User: The target is the bacterial UPF0102 protein DRQ17_01990, and the binder is a nanobody, numbered sequentially rather than by an antibody scheme.

Target: MVHAPYTGGHSDLSPKYRDIGEKTAVDFLLKKGYKILEKNFRFGKLEVDIIALKNDTIVFVEVKRREKSDFGSPEEFVDARKQRRVMKVAKFYMSRNGLFDTHHVRFDVISITGEEILHIEGAYREH

Starting binder: QVQLQESGGGLEQPGGSLRLSCATSGVAVRSLYTGWYRQAPGKQRELVATFLSPAFIKYADFVEGRFTISRDNAKNTVYLQMNGLRPEDTAVYYCHAEYLEEDAELPSQYWGQGTQVTVSS

Predicted starting complex, target first:
């Protein structure tokens, strides 16, 4: 299996974030040692907010902004339909890039409430 | 519906260069998984390069660093810059794209009609 070379993370460093929440999440992940592979990735009609890399793990991240931080449940941030859609994107992303043999997959949520950032690693998983 | 139109083929001498273009319409090119394939006379169509994102670009081994695939989202176009051309690069070059509809289990496939590249021997 032939891997595409990893080229250092950012597909478009000219910043067009969809909103300030996505910029905040990217900055947070960078400070935690993640490399950003994709921002606002699309394949057909399906979208993922951030695709990142840390060690041997490709992380598919959904970003949510909340008015207050009284929600902690992953289901309250990403409903089951969105989870299935993100997992479908992950399957094609990993498969088409030949990444399954060399990388693990993780699905995270970053919840932003005012100045608070909650990073839920492994918020949901493939069945 | 997605349509792909190649251009930029032609006749070159060994060591020369060509730039192939694949103009894309119907959807934004950034939503596609795109690539270039080629088919020489009497041979099977073979992958040359794919572009999923700037972080994930693949080249066939025979490319040996001579070709570069790129994407211009503003022009909705995918390119193949071909340098160091050799007679064995002579083939019809096809633009290819995959697009995943929201409710589909498998991506749809789209092909251009091809552009001829000929490298004199």
């Amino acid at each position: 299996m032939v891997h595409a070379p990893y080229t250092g993370g950012h597909s478009d460093l000219s910043p067009k974030y969809r909103d300030i929440g996505e910029k905040t999440a990217v900055d947070f992940l960078l400070k935690k040692g993640y490399k950003i592979l994709e921002k606002n990735f699309r394949f057909g009609k399906l979208e993922v907010d951030i695709i990142a890399l840390k060690n041997d793990t490709i992380v598919f991240v959904e970003v949510k902004r909340r008015e207050k931080s009284d929600f902690g449940s992953p289901e309250e941030f990403v409903d089951a339909r969105k989870q299935r859609r993100v997992m479908k994107v992950a399957k094609f992303y990993m498969s088409r890039n030949g990444l399954f043999d060399t990388h693990h997959v993780r699905f995270d949520v970053i919840s932003i409430t005012g100045e608070e950032i909650l990073h839920i690693e492994g918020a949901y998983r493939e069945h | 519906q997605v349509q792909l139109q190649e251009s930029g083929g032609g006749l070159e001498q060994p060591g020369g260069s060509l730039r192939l273009s694949c103009a894309t319409s119907g959807v934004a090119v950034r939503s596609l998984y795109t690539g270039w394939y080629r088919q020489a006379p009497g041979k099977q169509r073979e992958l040359v390069a794919t572009f999923l994102s700037p972080a994930f670009i693949k080249y066939a081994d025979f490319v040996e660093g001579r070709f570069t695939i790129s994407r211009d989202n503003a022009k909705n176009t995918v390119y193949l810059q071909m340098n160091g051309l050799r007679p064995e690069d002579t083939a019809v070059y096809y633009c290819h794209a995959e697009y995943l509809e929201e409710d589909a289990e498998l991506p749809s496939q789209y092909w251009g009609q091809g552009t001829q590249v000929t490298v004199s021997s």

What is the site like?

Model: Target strands carrying E38, F41 and F43 and a loop at G44 and K45 adjoin a helical surface with aromatic F92 and Y93 and basic R85, K88 and R96. All structures and binding effects here are computed from models, not measured.

User: Should the binder with E98→V and Y99→Q bind worse than the start?

Model: Yes, it is predicted to bind far worse. In CDR3, E98 lies against target F43 and forms a salt bridge with R96, while Y99 rests on target G44. The mutant has no reliable pose, but valine cannot keep that bridge, a plausible cost.

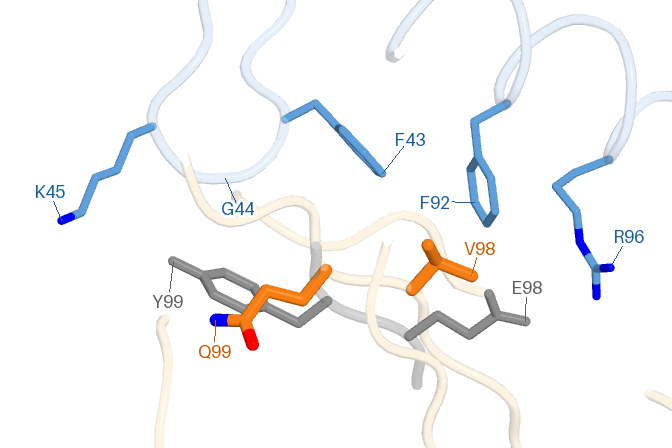
E98→V and Y99→Q near target F43, G44 and R96, with old side chains gray, new ones orange and target residues blue. Each close-up shows one of several predicted models, with close polar atoms joined by dashes; the text follows the consensus of the predictions, so the two can differ.

User: What are K58→Y and P107→W likely to do to binding?

Model: Diminish it greatly, by prediction. K58 in CDR2 only grazes target R96, whereas P107 in CDR3 sits against target F43 and F92. Tryptophan may be too bulky there, though no dependable pose shows it.

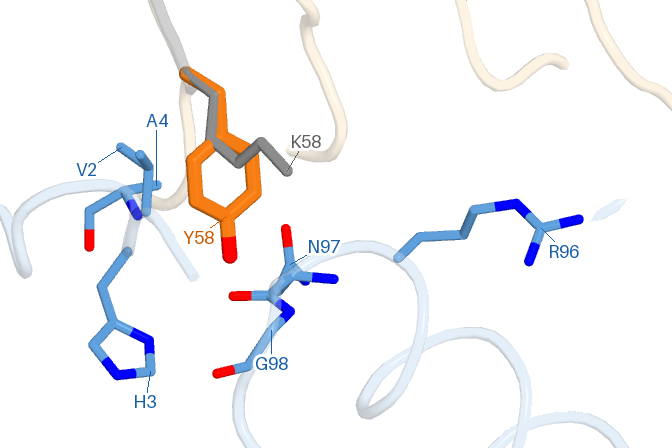
K58→Y, overlaid on the earlier pose, near target R96 and N97.

User: Were the binder to carry Y33→L and S108→D, how would it fare?

Model: Far worse than the start, the models suggest. Y33 in CDR1 leans on target R96, while S108 in CDR3 makes no lasting contact. Losing the ring may matter, but the mutant's placement is uncertain.

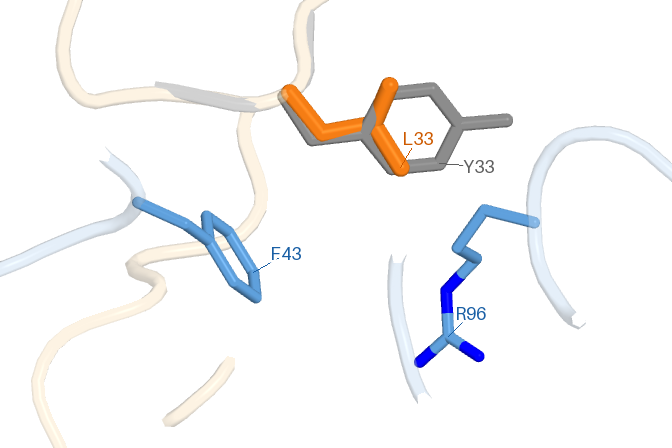
Y33→L, overlaid on the earlier pose, beside target F43 and R96.

User: Should S31→Y with P107→Y bind worse?

Model: Yes, much weaker binding is expected. S31 in CDR1 shares a backbone hydrogen bond with target G44. No convincing pose emerges; a large ring replacing P107 may again crowd target F43 and F92.

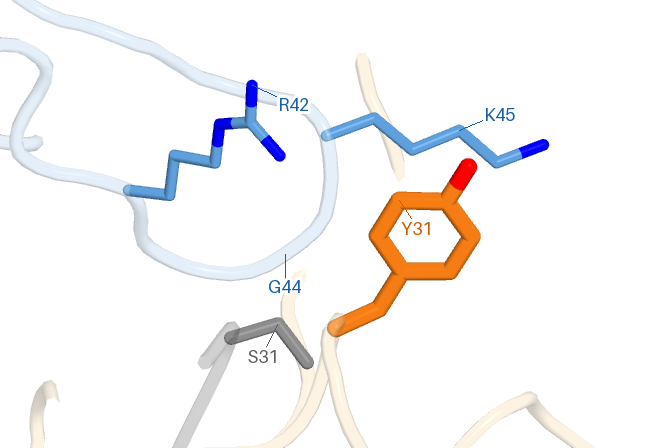
S31→Y beside target R42, G44 and K45.

User: What might Y33→F, F56→N and E102→D do?

Model: They are predicted to enhance binding, making this the best design so far. Without the hydroxyl, F33 keeps target R96 and adds F43 and F92. In CDR2, N56 trades packing against target L37, Y93, N97 and L99 for a hydrogen bond to N97. In CDR3, the shorter D102 gives up salt bridges to target R81 and R85 in this model, and its backbone bonds to K88. Better aromatic packing may help, but no mutation is isolated.

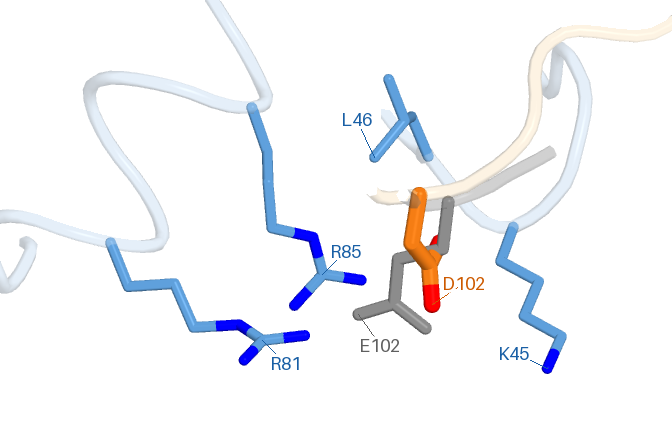
E102→D near target R81 and R85.

User: How would that design fare with S31→M and L106→E?

Model: Better, by prediction, so both carry forward. M31 keeps the backbone bond to target G44, and its longer side chain reaches R42 and K45. In CDR3, E106 brushes target F92, where leucine has no stable contact. Its charge may also suit this basic surface.

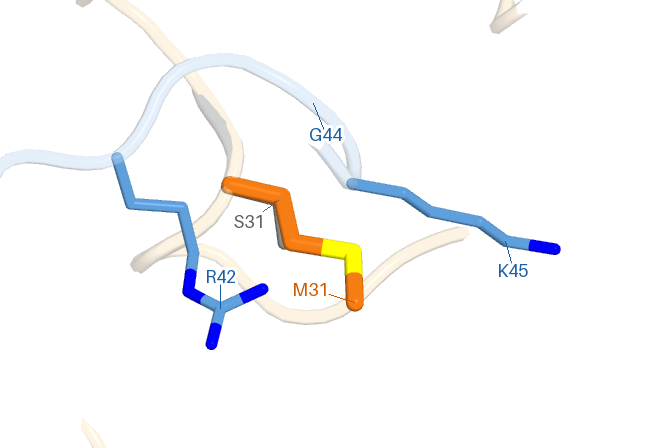
S31→M near target R42, G44 and K45, with the old binder overlaid on the new pose.

User: Should adding A55→P and E98→N weaken binding?

Model: Yes, a large loss is predicted, without a trustworthy pose. A55 in CDR2 only skims target H3, L37 and E38. Removing E98's charge again sacrifices the bridge to target R96, although proline could also distort CDR2.

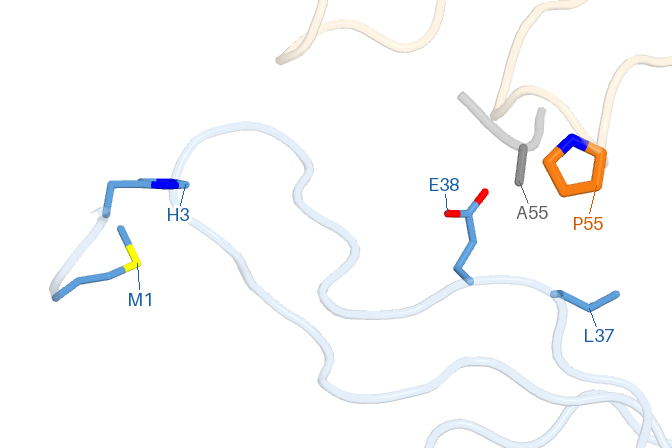
A55→P near target H3, L37 and E38.

User: What are F33→L, N56→F and D102→E likely to do?

Model: Sharply diminish predicted binding. F56 regains its original packing but loses the hydrogen bond to target N97. E102 bridges to target R85, as D102 does in the best design so far. L33 keeps target F43 but loses F41 and R96, suggesting that leucine cannot replace the ring.

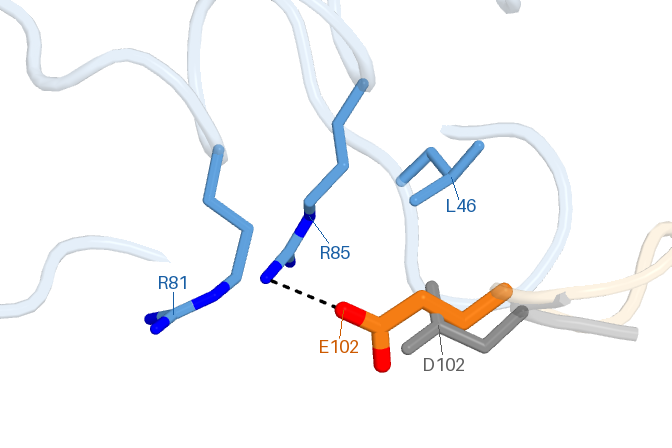
D102→E near target L46, R81 and R85.

User: Were the binder to carry F33→V and L52→D, how would it compare?

Model: It is expected to fare far worse. F33 touches target F41, F43 and R96, and L52 in CDR2 also meets R96. Neither replacement holds a contact, the binder shifts, and D102 loses its bond to target K88. This patch seems to need larger nonpolar side chains.

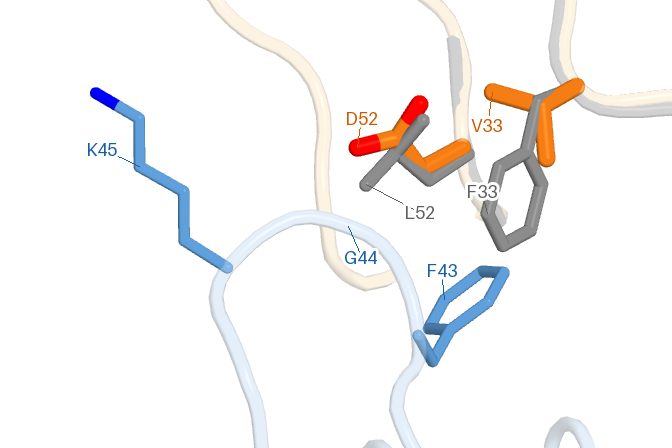
F33→V and L52→D near target F43, G44 and K45, with the old binder overlaid on the new pose.

User: Should N56→Y with L100→E bind worse?

Model: Yes, far worse in the predictions, with no settled pose. N56 hydrogen-bonds to target N97, and L100 in CDR3 nestles against target F43, K88 and F92. Burying a carboxylate beside those rings is probably costly.

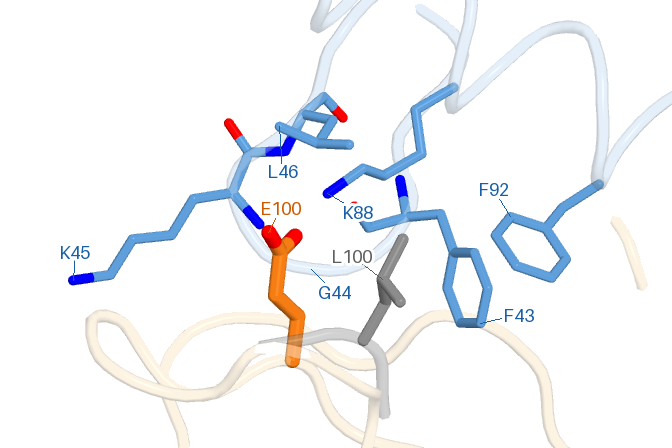
L100→E, overlaid on the earlier pose, among target F43, K88 and F92.

User: What is L100→E likely to do alongside N56→S?

Model: Greatly diminish modelled binding again. The binder repositions: S56 bonds to target E38, E100 leaves leucine's patch for target G44 and the K45 backbone, and M31 loses its hold on target G44. Glutamate is the shared suspect, though both mutants also lose N56.

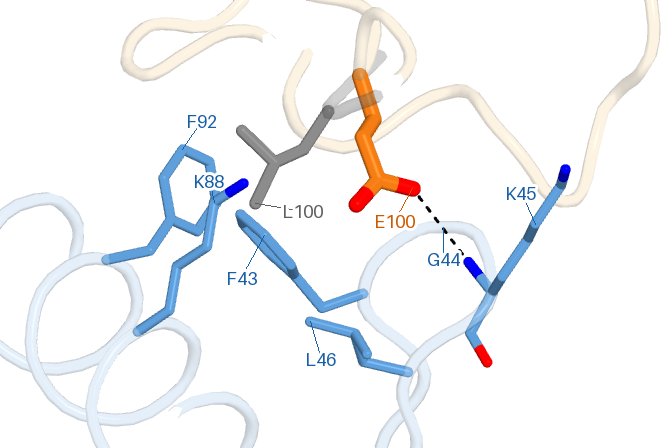
L100→E near target F43, G44, K45 and F92.

User: How would the binder fare with R30→Y and L100→I?

Model: Better, as computed, and it becomes the best design so far. In CDR1, Y30 still lies against target R42 but removes a positive charge beside it, plausibly easing repulsion. I100 preserves leucine's contacts with target F43, K88 and F92, and N56 gains a hydrogen bond to target E38.

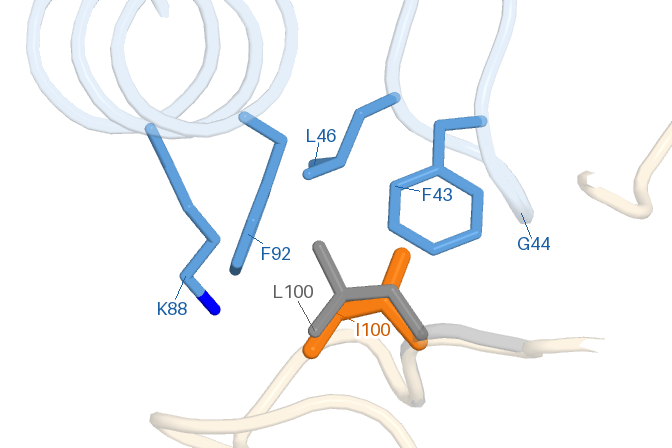
L100→I among target F43, K88 and F92.

User: Should M31→S with F33→W bind worse than that?

Model: Yes, it is predicted to be worse. S31 retains the target G44 contacts, while W33 adds target F92 and a hydrogen bond to the R42 backbone. Binder I100 and D102 gain contacts too, but L52 loses target R96 and N56 loses target E38. These mixed changes do not clearly explain the decline.

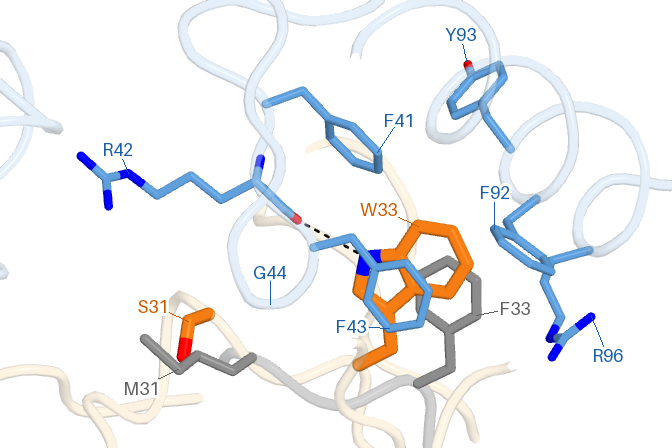
F33→W and M31→S near target F41, R42, F43, G44 and R96.

User: What might S53→W, A55→G and K58→Y do to binding?

Model: A steep drop is expected, and the mutant cannot be placed reliably. In CDR2, S53 bonds to target E38 and touches F41, while K58 now bonds to target N97. Tryptophan may not fit serine's space, and glycine may loosen the loop.

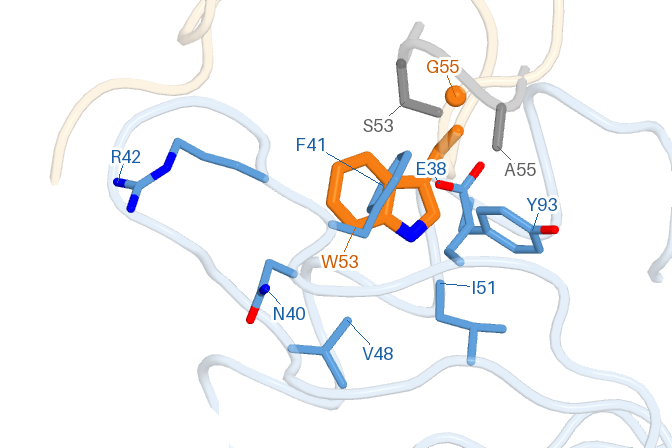
S53→W and A55→G, overlaid on the earlier pose, near target E38 and F41.

User: Were the binder to carry F33→L, I100→Y and D102→Y, how would it fare?

Model: Far worse, by prediction. L33 gains target F92 but again loses F41 and R96. Y100 exchanges target F92 for L46 and a backbone bond to K45. Y102 cannot form the salt bridge to target R85, and E106 loses one it now makes with target K91. The added contacts apparently do not cover these losses.

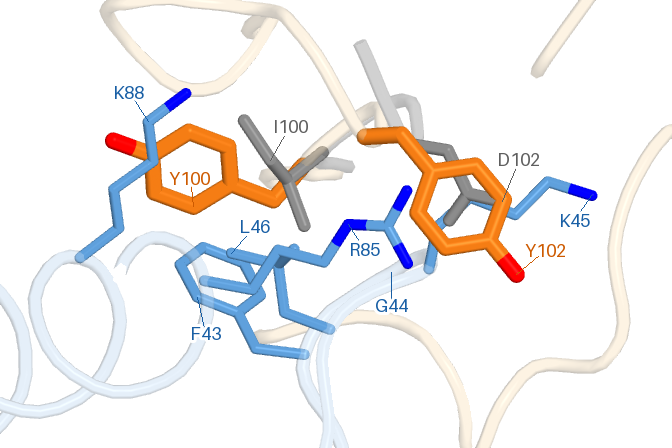
I100→Y and D102→Y near target F43, K45, R85 and K88, with the old binder overlaid on the new pose.

User: Which design is best overall?

Model: The one carrying R30→Y, S31→M, Y33→F, F56→N, L100→I, E102→D and L106→E, which is predicted to bind far better than the start, with a confidently modelled interface.

Its sequence: QVQLQESGGGLEQPGGSLRLSCATSGVAVYMLFTGWYRQAPGKQRELVATFLSPANIKYADFVEGRFTISRDNAKNTVYLQMNGLRPEDTAVYYCHAEYIEDDAEEPSQYWGQGTQVTVSS

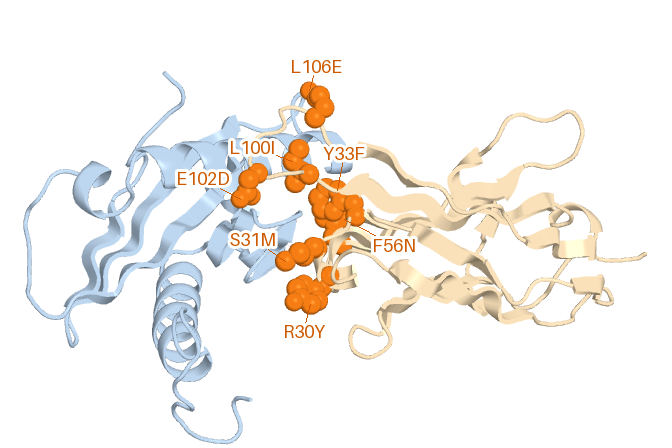
The whole final complex, with the target pale blue, the binder pale orange and the mutated side chains as orange spheres.

User: What does this target want from a binder?

Model: The predictions favor a nonpolar center, although the mutations come in groups, so individual roles are inferred. Phenylalanine at binder position 33, leucine at 52, isoleucine or leucine at 100 and proline at 107 together cover target F41, F43, F92 and neighboring basic side chains.

Around that center, they favor acids at binder 98, 102 and 106, facing target R96, R85 and K91, and small polar residues at 53 and 56 for target E38 and N97. An uncharged residue at binder 30 suits target R42, and methionine at 31 keeps the backbone bond to target G44.

They disfavor losing the ring at binder 33 or the acid at 98, putting acids at 52 or 100, and placing bulky aromatics at 53 or 107.